# Designing a nanobody against a VapC toxin

The target is a bacterial VapC family toxin from a type II toxin-antitoxin system. The site is a mostly helical surface that mixes nonpolar side chains with polar and charged ones.

Target sequence: MFLLDTNICIFLIKKKNQILIDKINKNYNKGIFISTLTLAELEFGIQNSEQKEKNRISLIEFLTIFDVLPFEERDTQAFGIIKADLRKSGNLISSIDALLAAQAISRNLIFITNNTKEFKRVKNLIFEDWSQ

Starting nanobody: QLQLVESGGGLVQAGGSMRLSCAASGFTSISLMGWHRQAPGKQRELVAKIFEDGTNDDDSVKGRFTISRDNTKNTVYLQMNSLKVEDTAVYYCAAFQIYGSSLGAYWGQGTQVTVSS

Predicted structure:
Amino acid sequence: MFLLDTNICIFLIKKKNQILIDKINKNYNKGIFISTLTLAELEFGIQNSEQKEKNRISLIEFLTIFDVLPFEERDTQAFGIIKADLRKSGNLISSIDALLAAQAISRNLIFITNNTKEFKRVKNLIFEDWSQ
Amino acid sequence: QLQLVESGGGLVQAGGSMRLSCAASGFTSISLMGWHRQAPGKQRELVAKIFEDGTNDDDSVKGRFTISRDNTKNTVYLQMNSLKVEDTAVYYCAAFQIYGSSLGAYWGQGTQVTVSS
């Protein structure tokens, strides 16, 4: 089962990567999740958009395909571990990215991202780049 | 050529049951079908979805609604039990062909469900 990062979700909504769409086609019935953290970012994007209604419908369609996975108390310990490890190594990543990685680790999910250089620094994170 | 036709809506008393149907025509395959609803003044929301392999949400609307699908007829059903006034909405069928270059949905015209107290 898989967890999509926010940039991957934006590419899928905008239909900007055929390789990514093909990977979704091969895996859509194996459980593909979107974090509530990503949903919050996408909701901000709608409110900040000049095409709110169009983007609302696009999000509704997108969320039908994929399941939403709430970030919960059980994910918080993994976040603490990741954040402390990265601070010690001087390889900080954004708090949202660290929270997403924590959720993927805590839930035993494969993290789907195109930002492999940043996420390879996260210990115990299993990730794949479906955009290439 | 691609068309979704909802049926089975109407007026029902609270506590009653209703079954919606949505027949899809012109599709060669449909990866995912679902029901959404939109109450007056609210956003359209997902009610239930079902994949081609039968995988679905078993806990739709706190277990009151059950989705099923007949792949040989490309038809999806929504069984609605223990209906409440707050279930009053236009119910829309959606079909997704995830194959190819689009992740967008095809939508039906909607069918009104009205639950009276």

All structures and outcomes here are computed predictions, untested by experiment. Each candidate modifies the template, the best design so far. Target residues are marked "target"; all others belong to the nanobody.

## Candidate 1: I98S and Y99G

In CDR3, I98 and Y99 lie against target Y28, and their backbones hydrogen-bond to target N25. What does shrinking both do?

Result: The predicted effect is about neutral, and the template stays. S98 has no stable contact and G99 only grazes target N25. A new backbone hydrogen bond from A105 to target E61 may offset the losses.

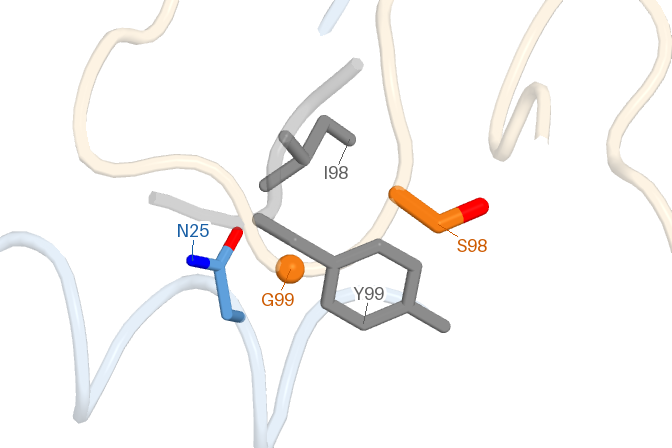
I98S and Y99G near target N25, with the old binder overlaid on the new pose, old side chains gray, new ones orange and target residues blue. In every panel, a dashed line is a polar contact in that particular model; the description keeps to bonds found in a majority of the models.

## Candidate 2: F51Y and S101G

F51 in CDR2 rests on target Y28, while S101 in CDR3 brushes target Q18 and I21. How do tyrosine and glycine compare?

Result: The pair is predicted to boost binding and is carried forward. Y51 adds a hydrogen bond to target Y28, and the G101 backbone bonds to target Q18, perhaps helped by glycine's flexibility. Either substitution could be responsible.

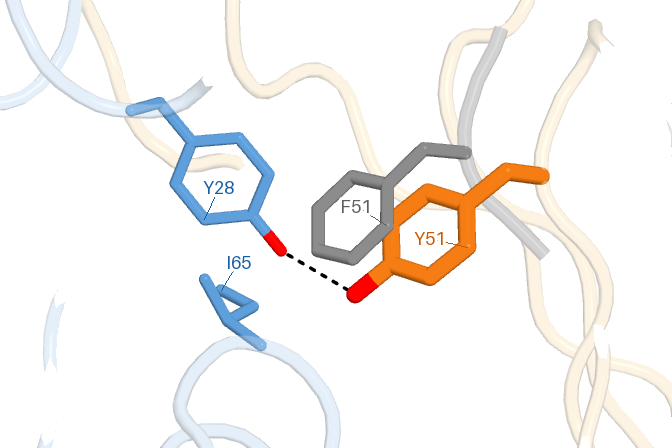
F51Y beside target Y28 and I65.

## Candidate 3: A105F

The small A105 in CDR3 touches target E61. What follows from placing a phenyl ring here?

Result: This candidate is predicted to bind more tightly and becomes the template. F105 spans target E61, T64 and I65, probably burying nonpolar surface beyond alanine's reach. Meanwhile, Y51 switches its hydrogen bond from target Y28 to target D67.

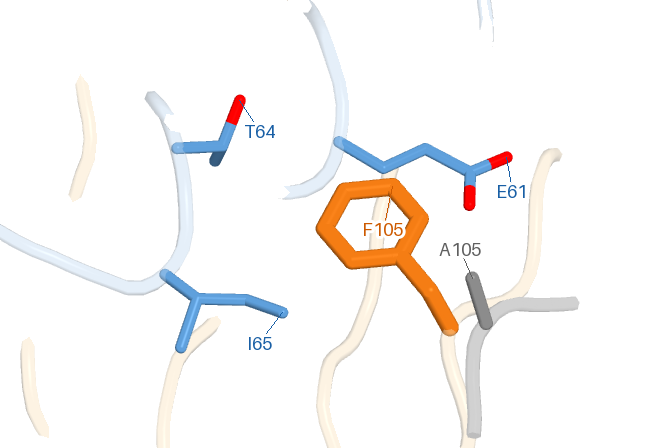
A105F with target E61, T64 and I65.

## Candidate 4: Y51L and L103F

Y51 contacts target Y28 and D67. L103 in CDR3 leans on target I21, its backbone hydrogen-bonded to target K15. What if position 51 loses a ring and position 103 gains one?

Result: The predicted effect is positive, and both substitutions enter the template. L51 only grazes target Y28, but F103 keeps the backbone bond and nestles against target L12, K15 and I21. The S102 backbone also bonds to target N25. Broader packing at 103 is a plausible cause, though the substitutions are not tested separately.

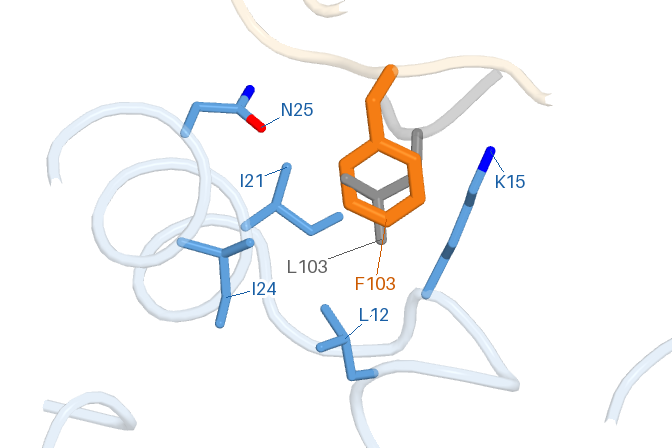
L103F among target L12, K15, I21, I24 and N25.

## Candidate 5: F103H and F105K

F103 covers target L12, K15 and I21, and F105 covers target E61, T64 and I65. How do histidine and lysine fare in their places?

Result: By the model, this candidate is far less likely to bind, so it is dropped. No reliable pose emerges. Both patches probably prefer nonpolar partners, even though lysine could in principle pair with target E61.

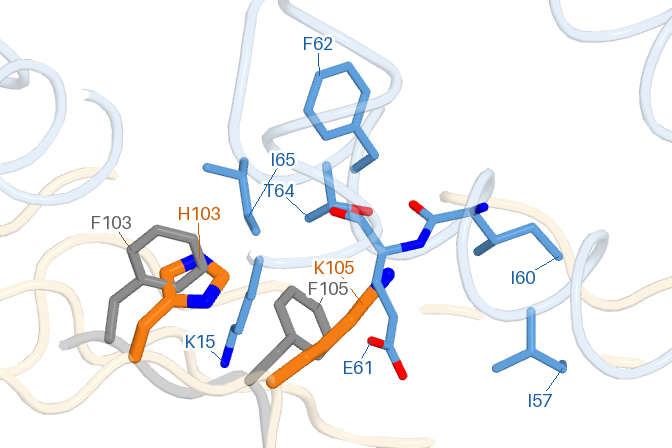
F103H and F105K overlaid on the template's pose, near target K15, E61, T64 and I65.

## Candidate 6: L32N and F103R

L32 in CDR1 touches target T64, and F103 sits against target L12, K15 and I21. What happens with asparagine and arginine?

Result: The pair is predicted to be very harmful and is discarded. The nanobody cannot be placed with confidence. Arginine's charge may be unwelcome beside target K15 and its nonpolar neighbors, but L32N could contribute too.

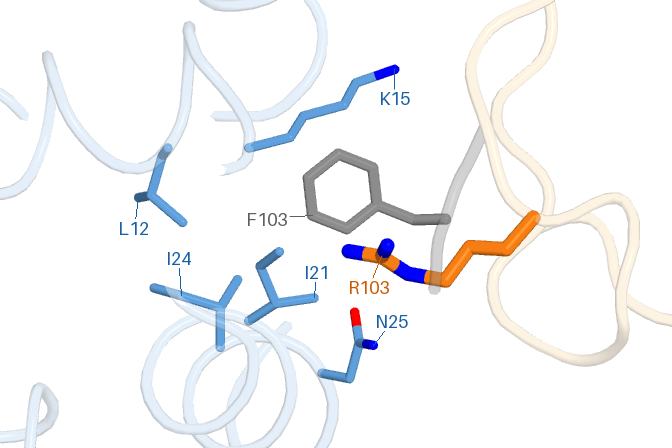
F103R with target L12, K15, I21, I24 and N25.

## Candidate 7: F96Y

F96 in CDR3 contacts target Y28 and I65. What does adding a hydroxyl do?

Result: It is predicted to diminish binding, so F96 stays. Y96 keeps the same partners, but K49 loses its hydrogen bond to the target F66 backbone, and F103 leaves target L12. The hydroxyl may be costly to bury or may nudge the pose.

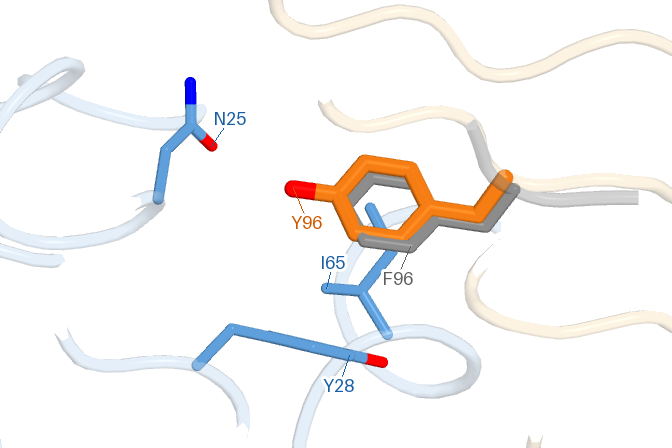
F96Y beside target N25, Y28 and I65.

## Candidate 8: F103V

F103 reaches target L12, K15 and I21. How does valine, also nonpolar but smaller, perform?

Result: The predicted effect is strongly negative, and the template is unchanged. V103 merely skims target N25, while G101 and S102 lose their backbone bonds to the target. Hydrophobicity alone seems insufficient: the ring's reach probably holds this stretch of loop in place.

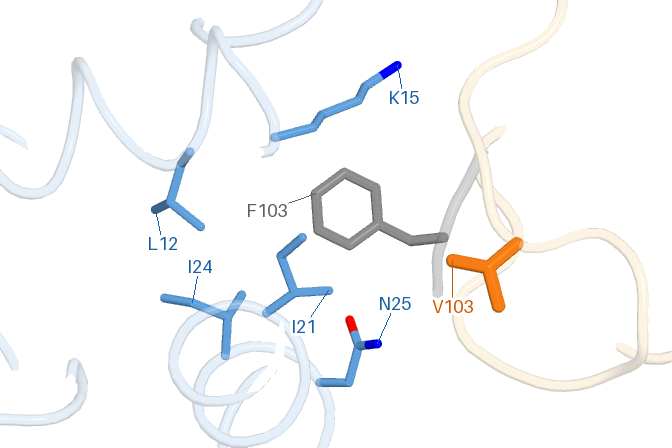
F103V among target L12, K15, I21, I24 and N25.

## Candidate 9: L51W and F105K

L51 hardly meets target Y28, whereas F105 lies across target E61, T64 and I65. What do tryptophan and lysine bring?

Result: Binding is predicted to be much weaker, with no trustworthy pose, and neither substitution is kept. F105K is the natural suspect because candidate 5 shares it, but it is never tested alone.

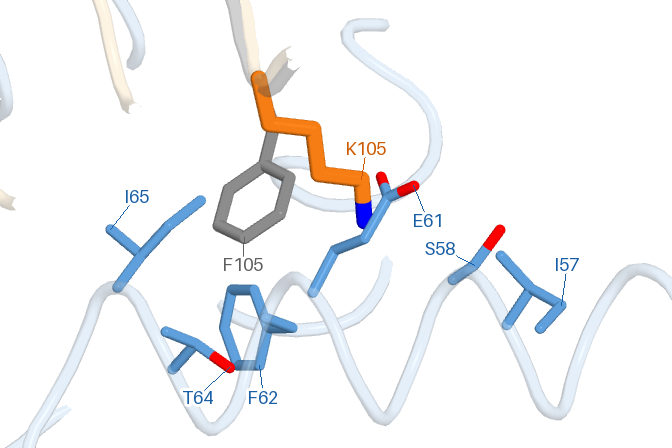
F105K overlaid on the template's pose, near target I57, E61, T64 and I65.

## Candidate 10: G101D and S102N

The backbones of G101 and S102 hydrogen-bond to target Q18 and N25, respectively. Do their side chains matter?

Result: The pair is predicted to diminish binding sharply and is set aside. Neither new residue holds a contact, and F103 loses target L12 and its backbone bond to target K15. The loop may need small residues to adopt its shape, and aspartate's charge could add a cost.

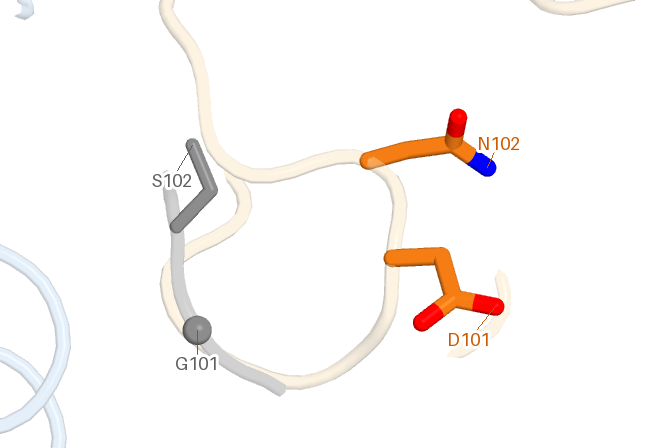
G101D and S102N, with the old binder overlaid on the new pose and no target residue near enough to draw.

## Candidate 11: F103Q

F103 presents its ring to target L12, K15 and I21. What is the effect of a flexible amide instead?

Result: The model makes this candidate much less likely to bind, so F103 remains. Q103 hydrogen-bonds to target N25, but the ring's packing disappears, along with the backbone bonds from G101 and S102. A polar contact apparently cannot replace that buried surface.

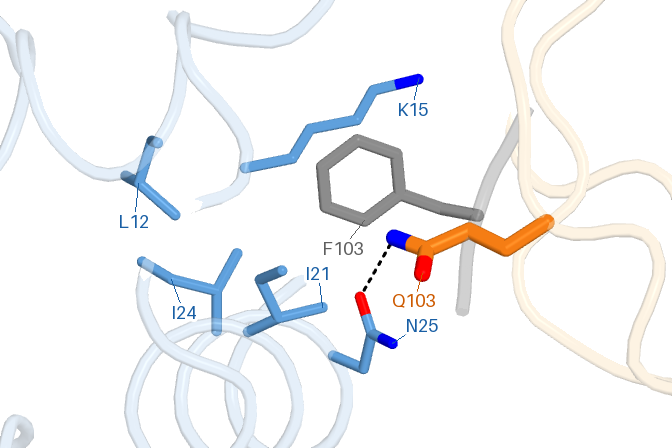
F103Q with target L12, K15, I21, I24 and N25.

## Candidate 12: F96L and G100P

F96 touches target Y28 and I65, while G100 in CDR3 has no lasting contact. How do leucine and a rigid proline change things?

Result: The predicted effect is negative, and the template stands. L96 keeps both partners, and P100 brushes target D22. The G101 backbone bond moves from target Q18 to target D22, and F103 trades target L12 for target I65. Proline may reshape the loop, though losing the ring could also matter.

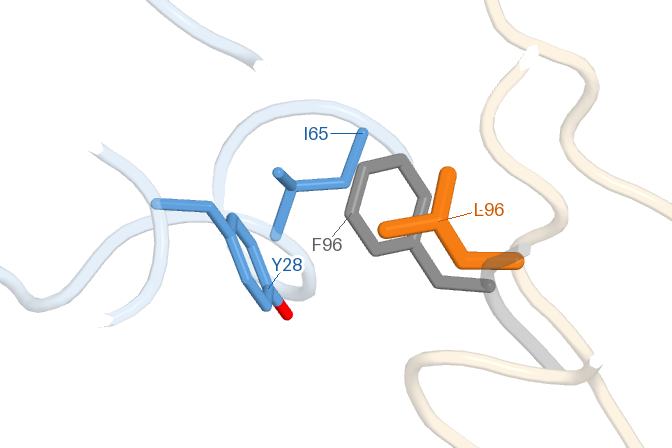
F96L beside target Y28 and I65.

## Candidate 13: N56K and I98M

N56 in CDR2 makes no consistent contact, and I98 rests on target N25 and Y28. What comes of lysine and methionine?

Result: This candidate is predicted to bind more weakly and is not kept. K56 finds no stable partner, and M98 retains isoleucine's. Elsewhere, S31 loses target Y28, and hydrogen bonds from K49 and S102 are lost. The local contacts do not explain why.

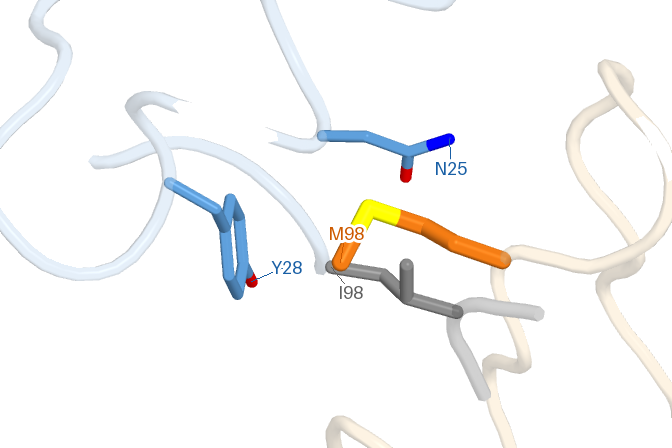
I98M beside target N25 and Y28.

## Candidate 14: F105H

F105 contacts target E61, T64 and I65. How does a smaller, polar ring compare?

Result: The substitution is predicted to be very harmful, and F105 stays. No dependable pose is found. Since nothing else changes, this suggests that the patch needs phenylalanine's nonpolar bulk, beyond just a flat ring.

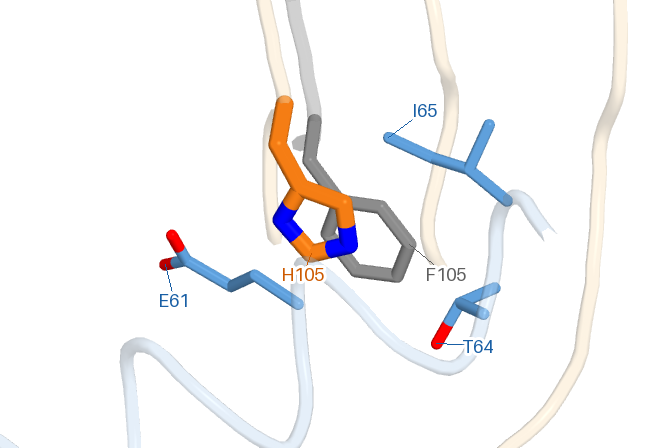
F105H with target E61, T64 and I65.

## Candidate 15: L32R and Y99V

L32 lies against target T64, and Y99 now only grazes target N25. What do arginine and valine do here?

Result: A large loss of binding is predicted, so the template holds. R32 hydrogen-bonds to target Y28 and the backbones of target T64 and I65, and forms a salt bridge with target D67. V99 has no stable contact. However, K49 loses its bond to the target T64 backbone, and S102 and F103 lose their backbone bonds. Arginine may compete with K49 and shift the interface, although Y99V could share the blame.

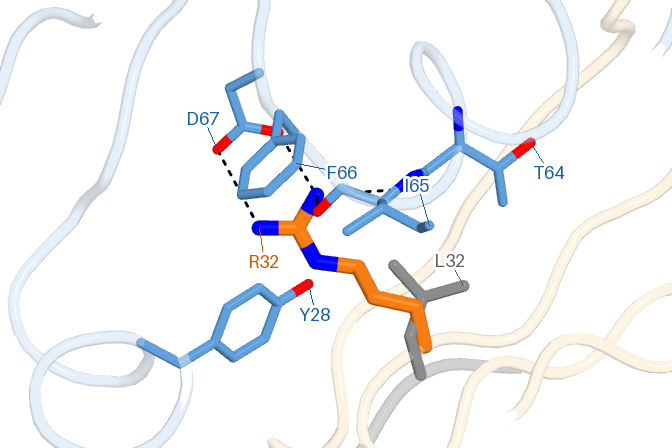
L32R with target Y28, T64, I65, F66 and D67.

## Candidate 16: L51D and F96M

L51 lightly touches target Y28, and F96 sits against target Y28 and I65. What happens with aspartate and methionine?

Result: The candidate is predicted to bind far more weakly and is dropped. D51 has no stable contact, M96 keeps both partners, and F103 shifts from target K15 toward target I65. Repulsion between D51 and target D67 is possible, as is a poorer fit without the ring.

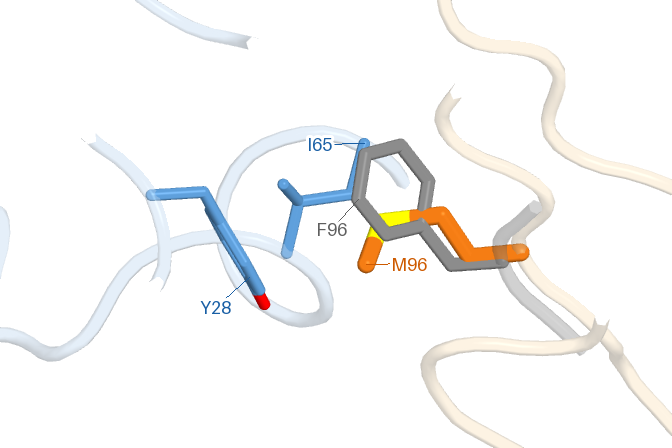
F96M beside target Y28 and I65.

## The final design

Candidate 4 is the best overall, carrying F51L, S101G, L103F and A105F relative to the start. It is predicted to bind far more tightly than the starting nanobody, with a confidently modelled interface.

Final sequence: QLQLVESGGGLVQAGGSMRLSCAASGFTSISLMGWHRQAPGKQRELVAKILEDGTNDDDSVKGRFTISRDNTKNTVYLQMNSLKVEDTAVYYCAAFQIYGGSFGFYWGQGTQVTVSS

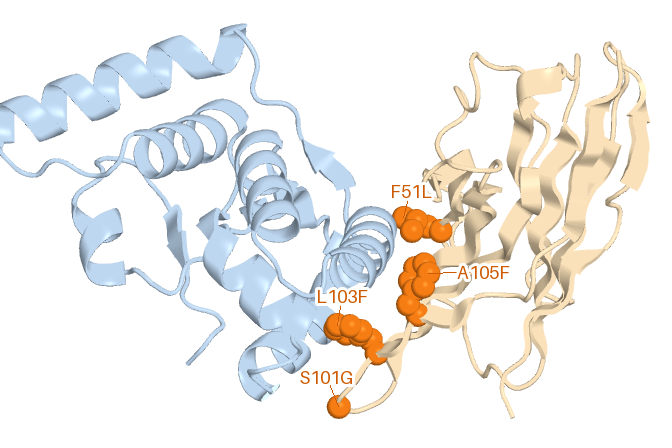
The final complex, with the target pale blue, the nanobody pale orange and side chains that differ from the start as orange spheres.

## What this target wants

The predictions favor large nonpolar rings in CDR3: F103 against target L12, K15 and I21, and F105 across target E61, T64 and I65. They also prefer phenylalanine to tyrosine at 96, beside target Y28 and I65. Small residues appear to suit 101 and 102, whose backbones bond to target Q18 and N25.

Around these, L32 touches target T64, and S31 and I98 touch target Y28. Polar contacts come from K49 to target D67 and the nearby backbone, H36 to target T64, Q43 to target R56 and W107 to target E61, although these last positions are never varied.

The predictions argue against smaller or polar side chains at 103 and 105, and against gaining new polar contacts at the expense of the loop's existing packing and backbone bonds.